User: The target is a putative cupredoxin-like copper-binding protein from Rhodovulum: MKSLLVATALALASTTAVADGNASGHSHGQTSIGQPGSAAEADRSVTIRMVETADGMGFEPAALDVKQGETIRFEVENTGHMDHEIVLGTVEGNRAHMQKMAEMGPMRHHDPNALQLAPGKAGELVWTFSEPGSVQFACLIMGHMEAGMHGTITVN

The starting minibinder is: MEEELKGIPEDDRELFKLYAAHYKIMARALKKYARENAEEGEQKLYWDAFRRQDNNMGLEQLYRALGDDEEKYEKLKRIFEKYMREVAEELERE

Where do they meet?

Reply: Two binder helices cover a site made largely of target loops. The first runs from the target's His81 and Met82, past Asp55, to Glu146 and Ala147. The second lies over the target's Gln99, Ala102 and Met142 and reaches Asp83. All structures and binding outcomes here are computed predictions, not measurements.

User: Each round mutates the binder and is compared with the current lead, initially the starting design. Would Leu18 to Arg with Ala29 to Tyr disrupt binding?

Reply: Yes, predicted binding is severely disrupted. Arg18 touches the target's His81 as leucine did. Tyr29 stays against the target's Glu146 and Ala147 and adds a hydrogen bond to Asp55's backbone, but the binder's His22 loses its bond to the target's Gly56. Either mutation could be responsible.

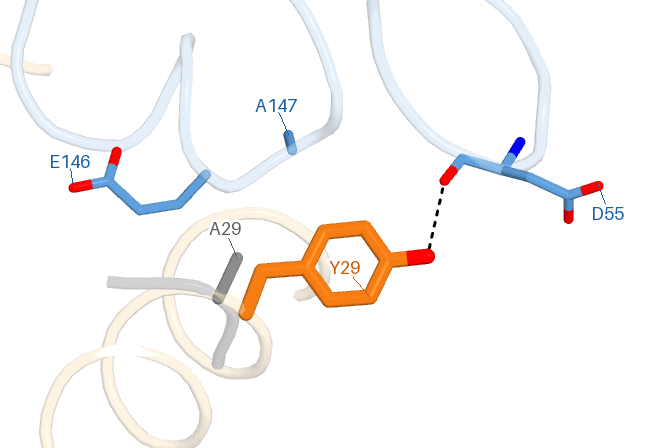
Ala29 to Tyr near Asp55, Glu146 and Ala147, with the old side chain gray, the new one orange and target residues blue. Only one of the repeated predictions is pictured each time, with dashes for its possible hydrogen bonds; only those that persist from model to model count as bonds in the text.

User: Any binding benefit from Ala29 to Lys with Gln53 to Ile?

Reply: None, the pair is a predicted liability. Lys29 also reaches the backbone of the target's Asp55, and His22 again loses its bond to Gly56. Ile53 gives up glutamine's contact with the target's Met142. Perhaps a long residue at 29 displaces the first helix, though its effect isn't isolated.

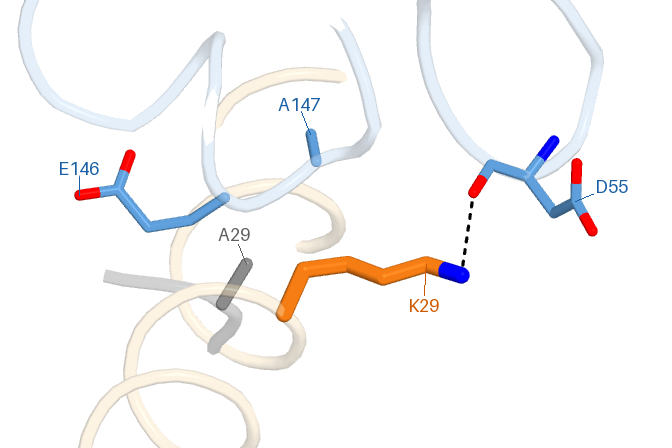
Ala29 to Lys beside the target's Asp55, Glu146 and Ala147.

User: Categorise Leu30 to Met with Asp54 to Asn: affinity-enhancing, affinity-reducing or affinity-neutral.

Reply: Affinity-enhancing in the prediction, so this becomes the current lead. Flexible Met30 keeps leucine's contact with the target's Glu146 and also reaches Met142. Asn54 hydrogen-bonds to Met142's backbone, where aspartate had no stable contact. The binder's Gln53 gains a bond to the target's Met101 backbone, although His22 loses its backbone bonds. The two mutations' contributions can't be separated.

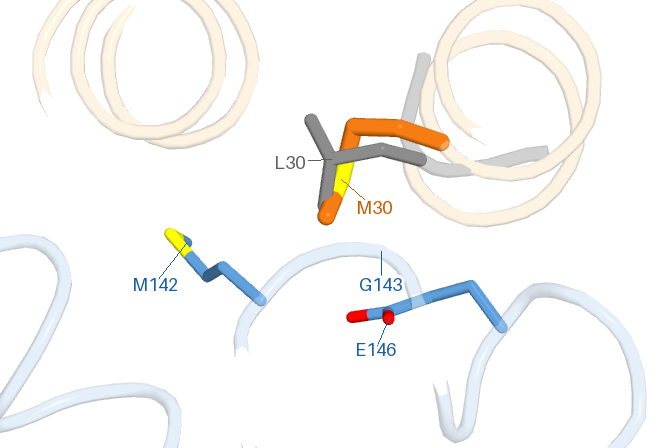
Leu30 to Met with the target's Met142, Gly143 and Glu146.

User: Would Tyr33 to Asn with Phe50 to Tyr disrupt binding?

Reply: Yes, modelled binding falls sharply. Asn33 keeps the target's Glu146 but loses Met98, and Tyr50 keeps Met142 but loses Gly143. The binder shifts, losing contacts along the target helix containing Gln99 and Ala102. Removing one ring or adding a hydroxyl to the other may spoil the nonpolar fit.

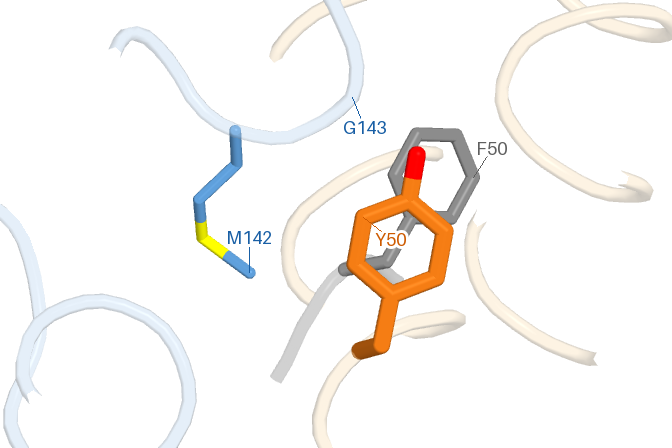
Phe50 to Tyr beside the target's Met142 and Gly143.

User: Any benefit from Ala29 to Gly alone?

Reply: No, it weakens predicted binding. Alanine's methyl rests on the target's Glu146 and Ala147, while glycine only grazes Glu146. Glycine probably leaves a gap, and it also tends to destabilise helices.

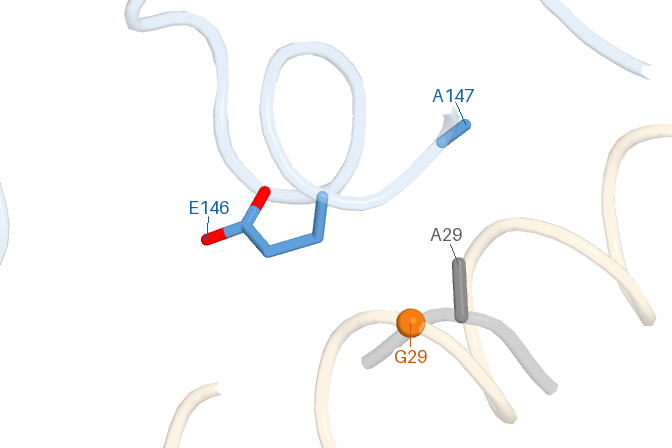
Ala29 to Gly near the target's Glu146 and Ala147.

User: How would you categorise Ala49 to Val with the binder's Met57 to Tyr?

Reply: As affinity-reducing, by prediction. Val49 touches the target's Ala102 and Met142 just as alanine did. Residue 57 leaves the target's Ile141 and hydrogen-bonds to Asp83. Branched valine suits helices less well than alanine, but the contacts don't settle the cause.

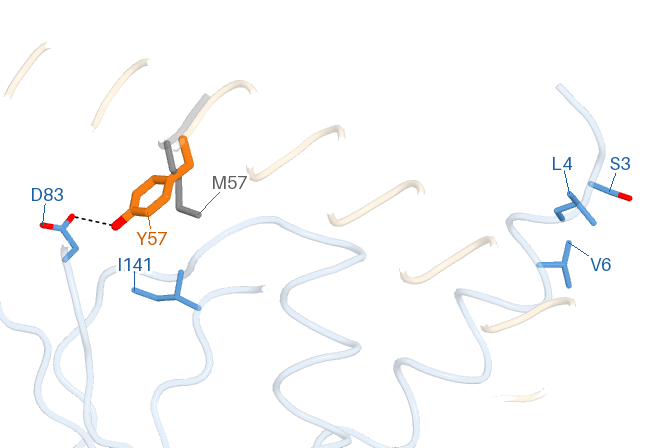
The binder's Met57 to Tyr near the target's Asp83 and Ile141.

User: Would Met30 to Lys disrupt binding?

Reply: Yes, the predicted loss is large. Lys30 forms a salt bridge with the target's Glu146 but abandons Met142, which the binder's Ala49 also stops touching. Nonpolar packing here seems worth more than a charge pair.

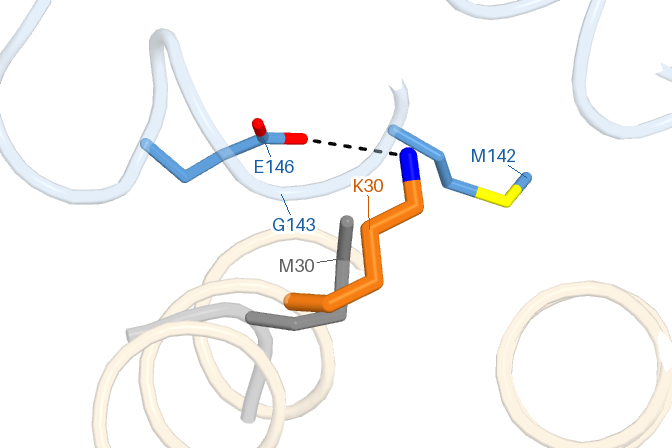
Met30 to Lys with the target's Met142, Gly143 and Glu146.

User: Any binding benefit from Ala29 to Asn with Arg64 to Tyr?

Reply: None, predicted binding is far weaker. Asn29 bonds to the backbone of the target's Glu146 but loses Ala147. Tyr64 gives up arginine's salt bridge with the target's Asp83, and the binder changes position. This round alone can't apportion the loss.

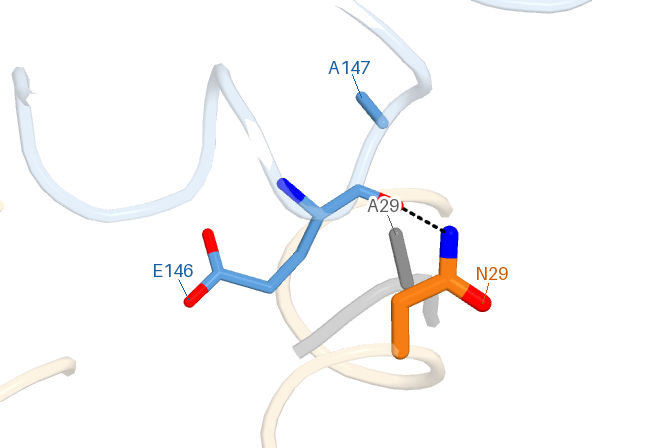
Ala29 to Asn beside the target's Glu146 and Ala147.

User: Which category fits the binder's Met57 to His?

Reply: Affinity-neutral, as modelled. Histidine trades contact with the target's Ile141 for Asp83, suggesting that touching Ile141 is optional. The current lead keeps methionine.

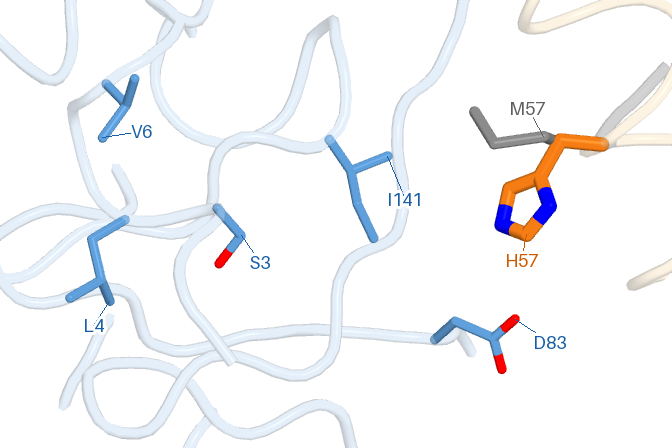
The binder's Met57 to His near the target's Asp83 and Ile141.

User: Would Met30 to Phe with Tyr33 to Trp disrupt binding?

Reply: No, they enhance predicted binding, and both enter the current lead. Phe30 retains the target's Met142 and Glu146 and adds Gly143, whose lack of a side chain plausibly lets a ring lie close. Trp33 stays on Glu146 but loses tyrosine's contact with Met98. The binder's His22 regains a bond to the target's Thr53 backbone. The gain belongs to the pair.

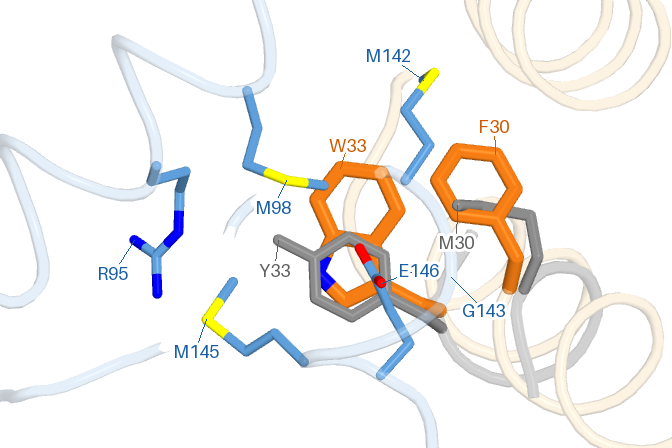
Met30 to Phe and Tyr33 to Trp among the target's Met98, Met142, Gly143 and Glu146.

User: Any benefit from Ile8 to Val with His22 to Met?

Reply: No predicted benefit, and no harm. Residue 8 lies in a binder loop with no lasting target contact either way. Met22 loses histidine's bonds to the backbone of the target's Thr53 and Gly56 but still touches Met82, as the binder's Met26 now does too. That packing may compensate. Neither mutation is kept.

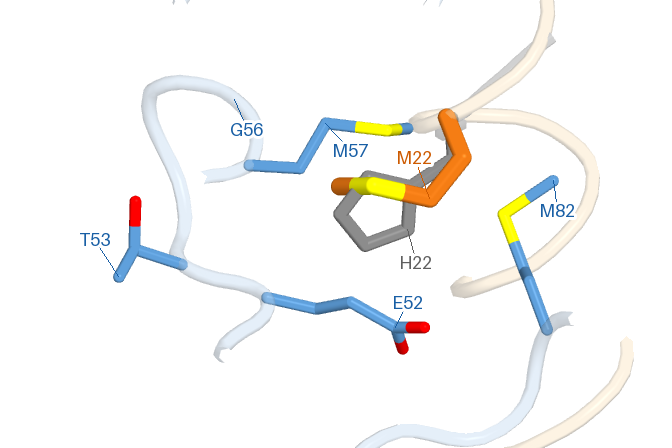
His22 to Met near the target's Thr53, Gly56 and Met82.

User: Categorise Tyr46 to Leu with Arg64 to Lys.

Reply: Strongly affinity-reducing in the prediction. Tyrosine lies against the target's Gln99 and Ala102, whereas the shorter leucine only brushes Ala102 and Met142. Lys64 keeps the positive charge but loses the salt bridge to the target's Asp83. Either loss might matter.

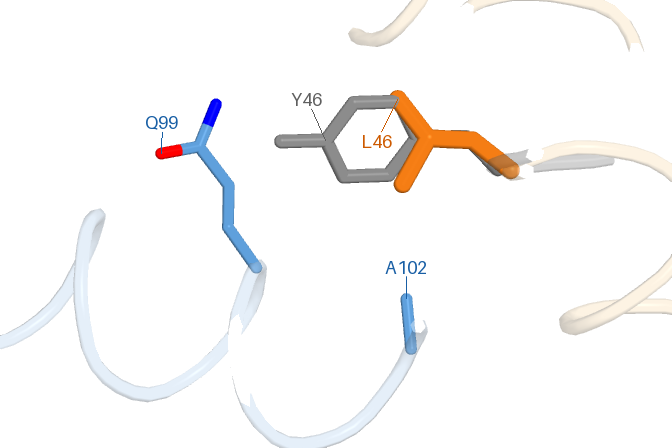
Tyr46 to Leu opposite the target's Gln99 and Ala102.

User: Would Leu18 to His disrupt binding?

Reply: No, predicted binding improves, and His18 joins the current lead. It preserves leucine's contact with the target's His81 and adds a hydrogen bond to Glu52. A compact polar ring seems suited to both jobs, whereas the earlier arginine made no such bond. The binder's Trp33 also picks up the target's Met98.

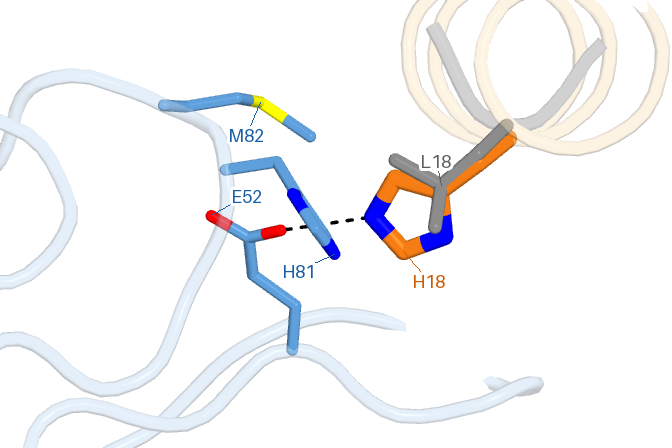
Leu18 to His with the target's Glu52, His81 and Met82.

User: Any binding benefit from His22 to Thr with Ala49 to Val?

Reply: None, they are a major predicted liability. Thr22 keeps the target's Met82 but loses the bonds to Thr53 and Gly56. Val49 retains alanine's contacts, while the neighbouring Phe50 loses the target's Gly143. Since Met22 was tolerated without those bonds, threonine's short reach or branching at either position is a likelier explanation.

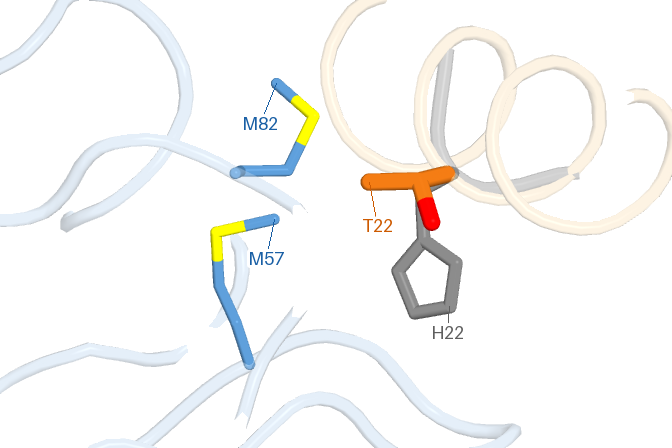
His22 to Thr near the target's Met57 and Met82, with the old binder overlaid on the new pose.

User: Where does Arg64 to Tyr fall on its own?

Reply: It is predicted to be affinity-neutral, and arginine stays. The salt bridge to the target's Asp83 disappears with nothing replacing it, so it looks dispensable. That points toward Asn29 and Leu46 in the earlier pairs, though those rounds used different leads.

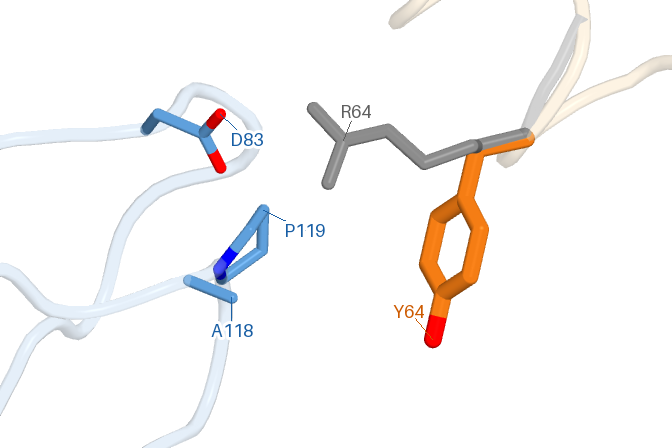
Arg64 to Tyr near the target's Asp83 and Pro119.

User: Would Gln61 to Asn disrupt binding?

Reply: No, modelled binding looks undisturbed. The shorter amide still touches the target's Met82, so the extra length seems unnecessary. The current lead is unchanged.

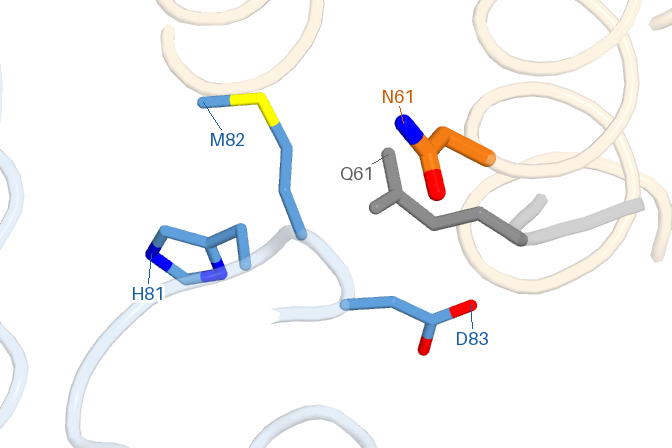
Gln61 to Asn beside the target's His81, Met82 and Asp83.

User: Any benefit from Leu15 to Phe with Gln53 to Met?

Reply: No, predicted binding weakens. Phe15 touches the target's His81 as leucine did, but the binder's Tyr19 loses its bond to that residue's backbone. Met53 keeps the target's Pro106 and Met142, yet loses Gly105 and glutamine's hydrogen bond to Met101's backbone. Either missing bond could contribute.

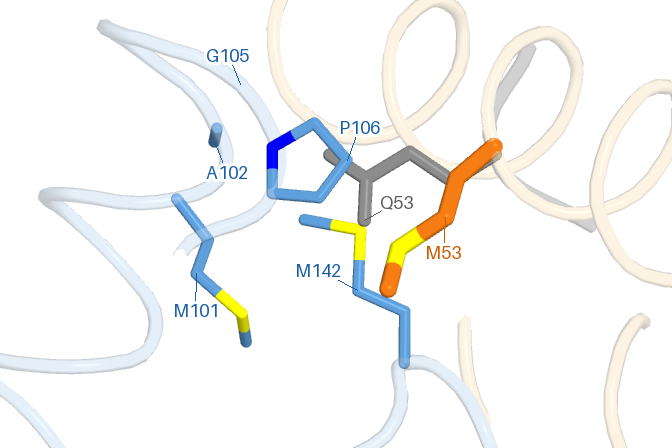
Gln53 to Met with the target's Met101, Gly105, Pro106 and Met142.

User: Categorise Asn54 to Ile.

Reply: Affinity-neutral, by prediction. Isoleucine replaces the hydrogen bond to the target's Met142 backbone with nonpolar contact on the same residue, apparently an even trade. Asparagine stays.

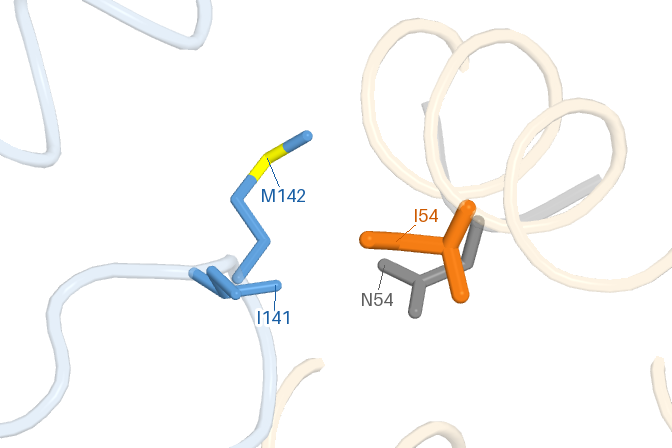
Asn54 to Ile beside the target's Ile141 and Met142.

User: Which design is best overall, and what does this target want?

Reply: The best carries Leu18 to His, Leu30 to Phe, Tyr33 to Trp and Asp54 to Asn. It is predicted to bind far better than the start, with a confidently modelled interface: MEEELKGIPEDDRELFKHYAAHYKIMARAFKKWARENAEEGEQKLYWDAFRRQNNNMGLEQLYRALGDDEEKYEKLKRIFEKYMREVAEELERE

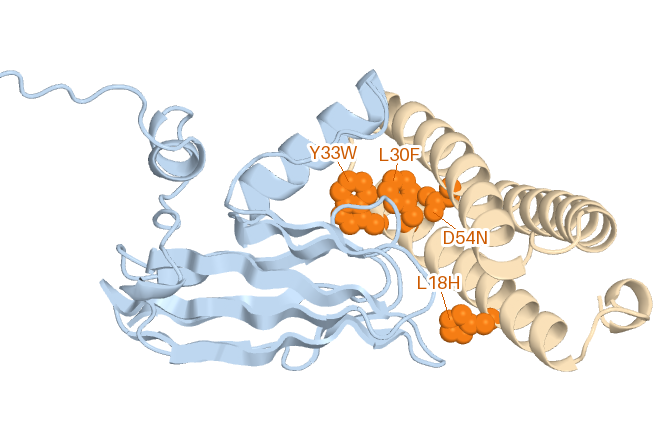
The final complex, with the target pale blue, the binder pale orange and side chains differing from the start as orange spheres.

The predictions favor nonpolar cover around the target's Met142 and Gly143, supplied by the binder's Phe30 and Phe50, with large aromatics at 33 and 46 against the helix bearing Met98, Gln99 and Ala102. They favor alanine at 29 and 49, histidine at 18 to reach the target's Glu52 and His81, and glutamine at 53 for its Met101 backbone. Binder position 22 accepts histidine or methionine, 54 accepts asparagine or isoleucine, and 57, 61 and 64 each tolerate some change.

The clearest things to avoid are lysine at 30 and glycine at 29. Larger residues at 29, valine at 49, threonine at 22, smaller residues at 33 or 46, tyrosine at 50 and nonpolar residues at 53 also look unfavorable, though that evidence comes only from paired mutations. A new hydrogen bond or salt bridge seems most useful when the existing packing survives.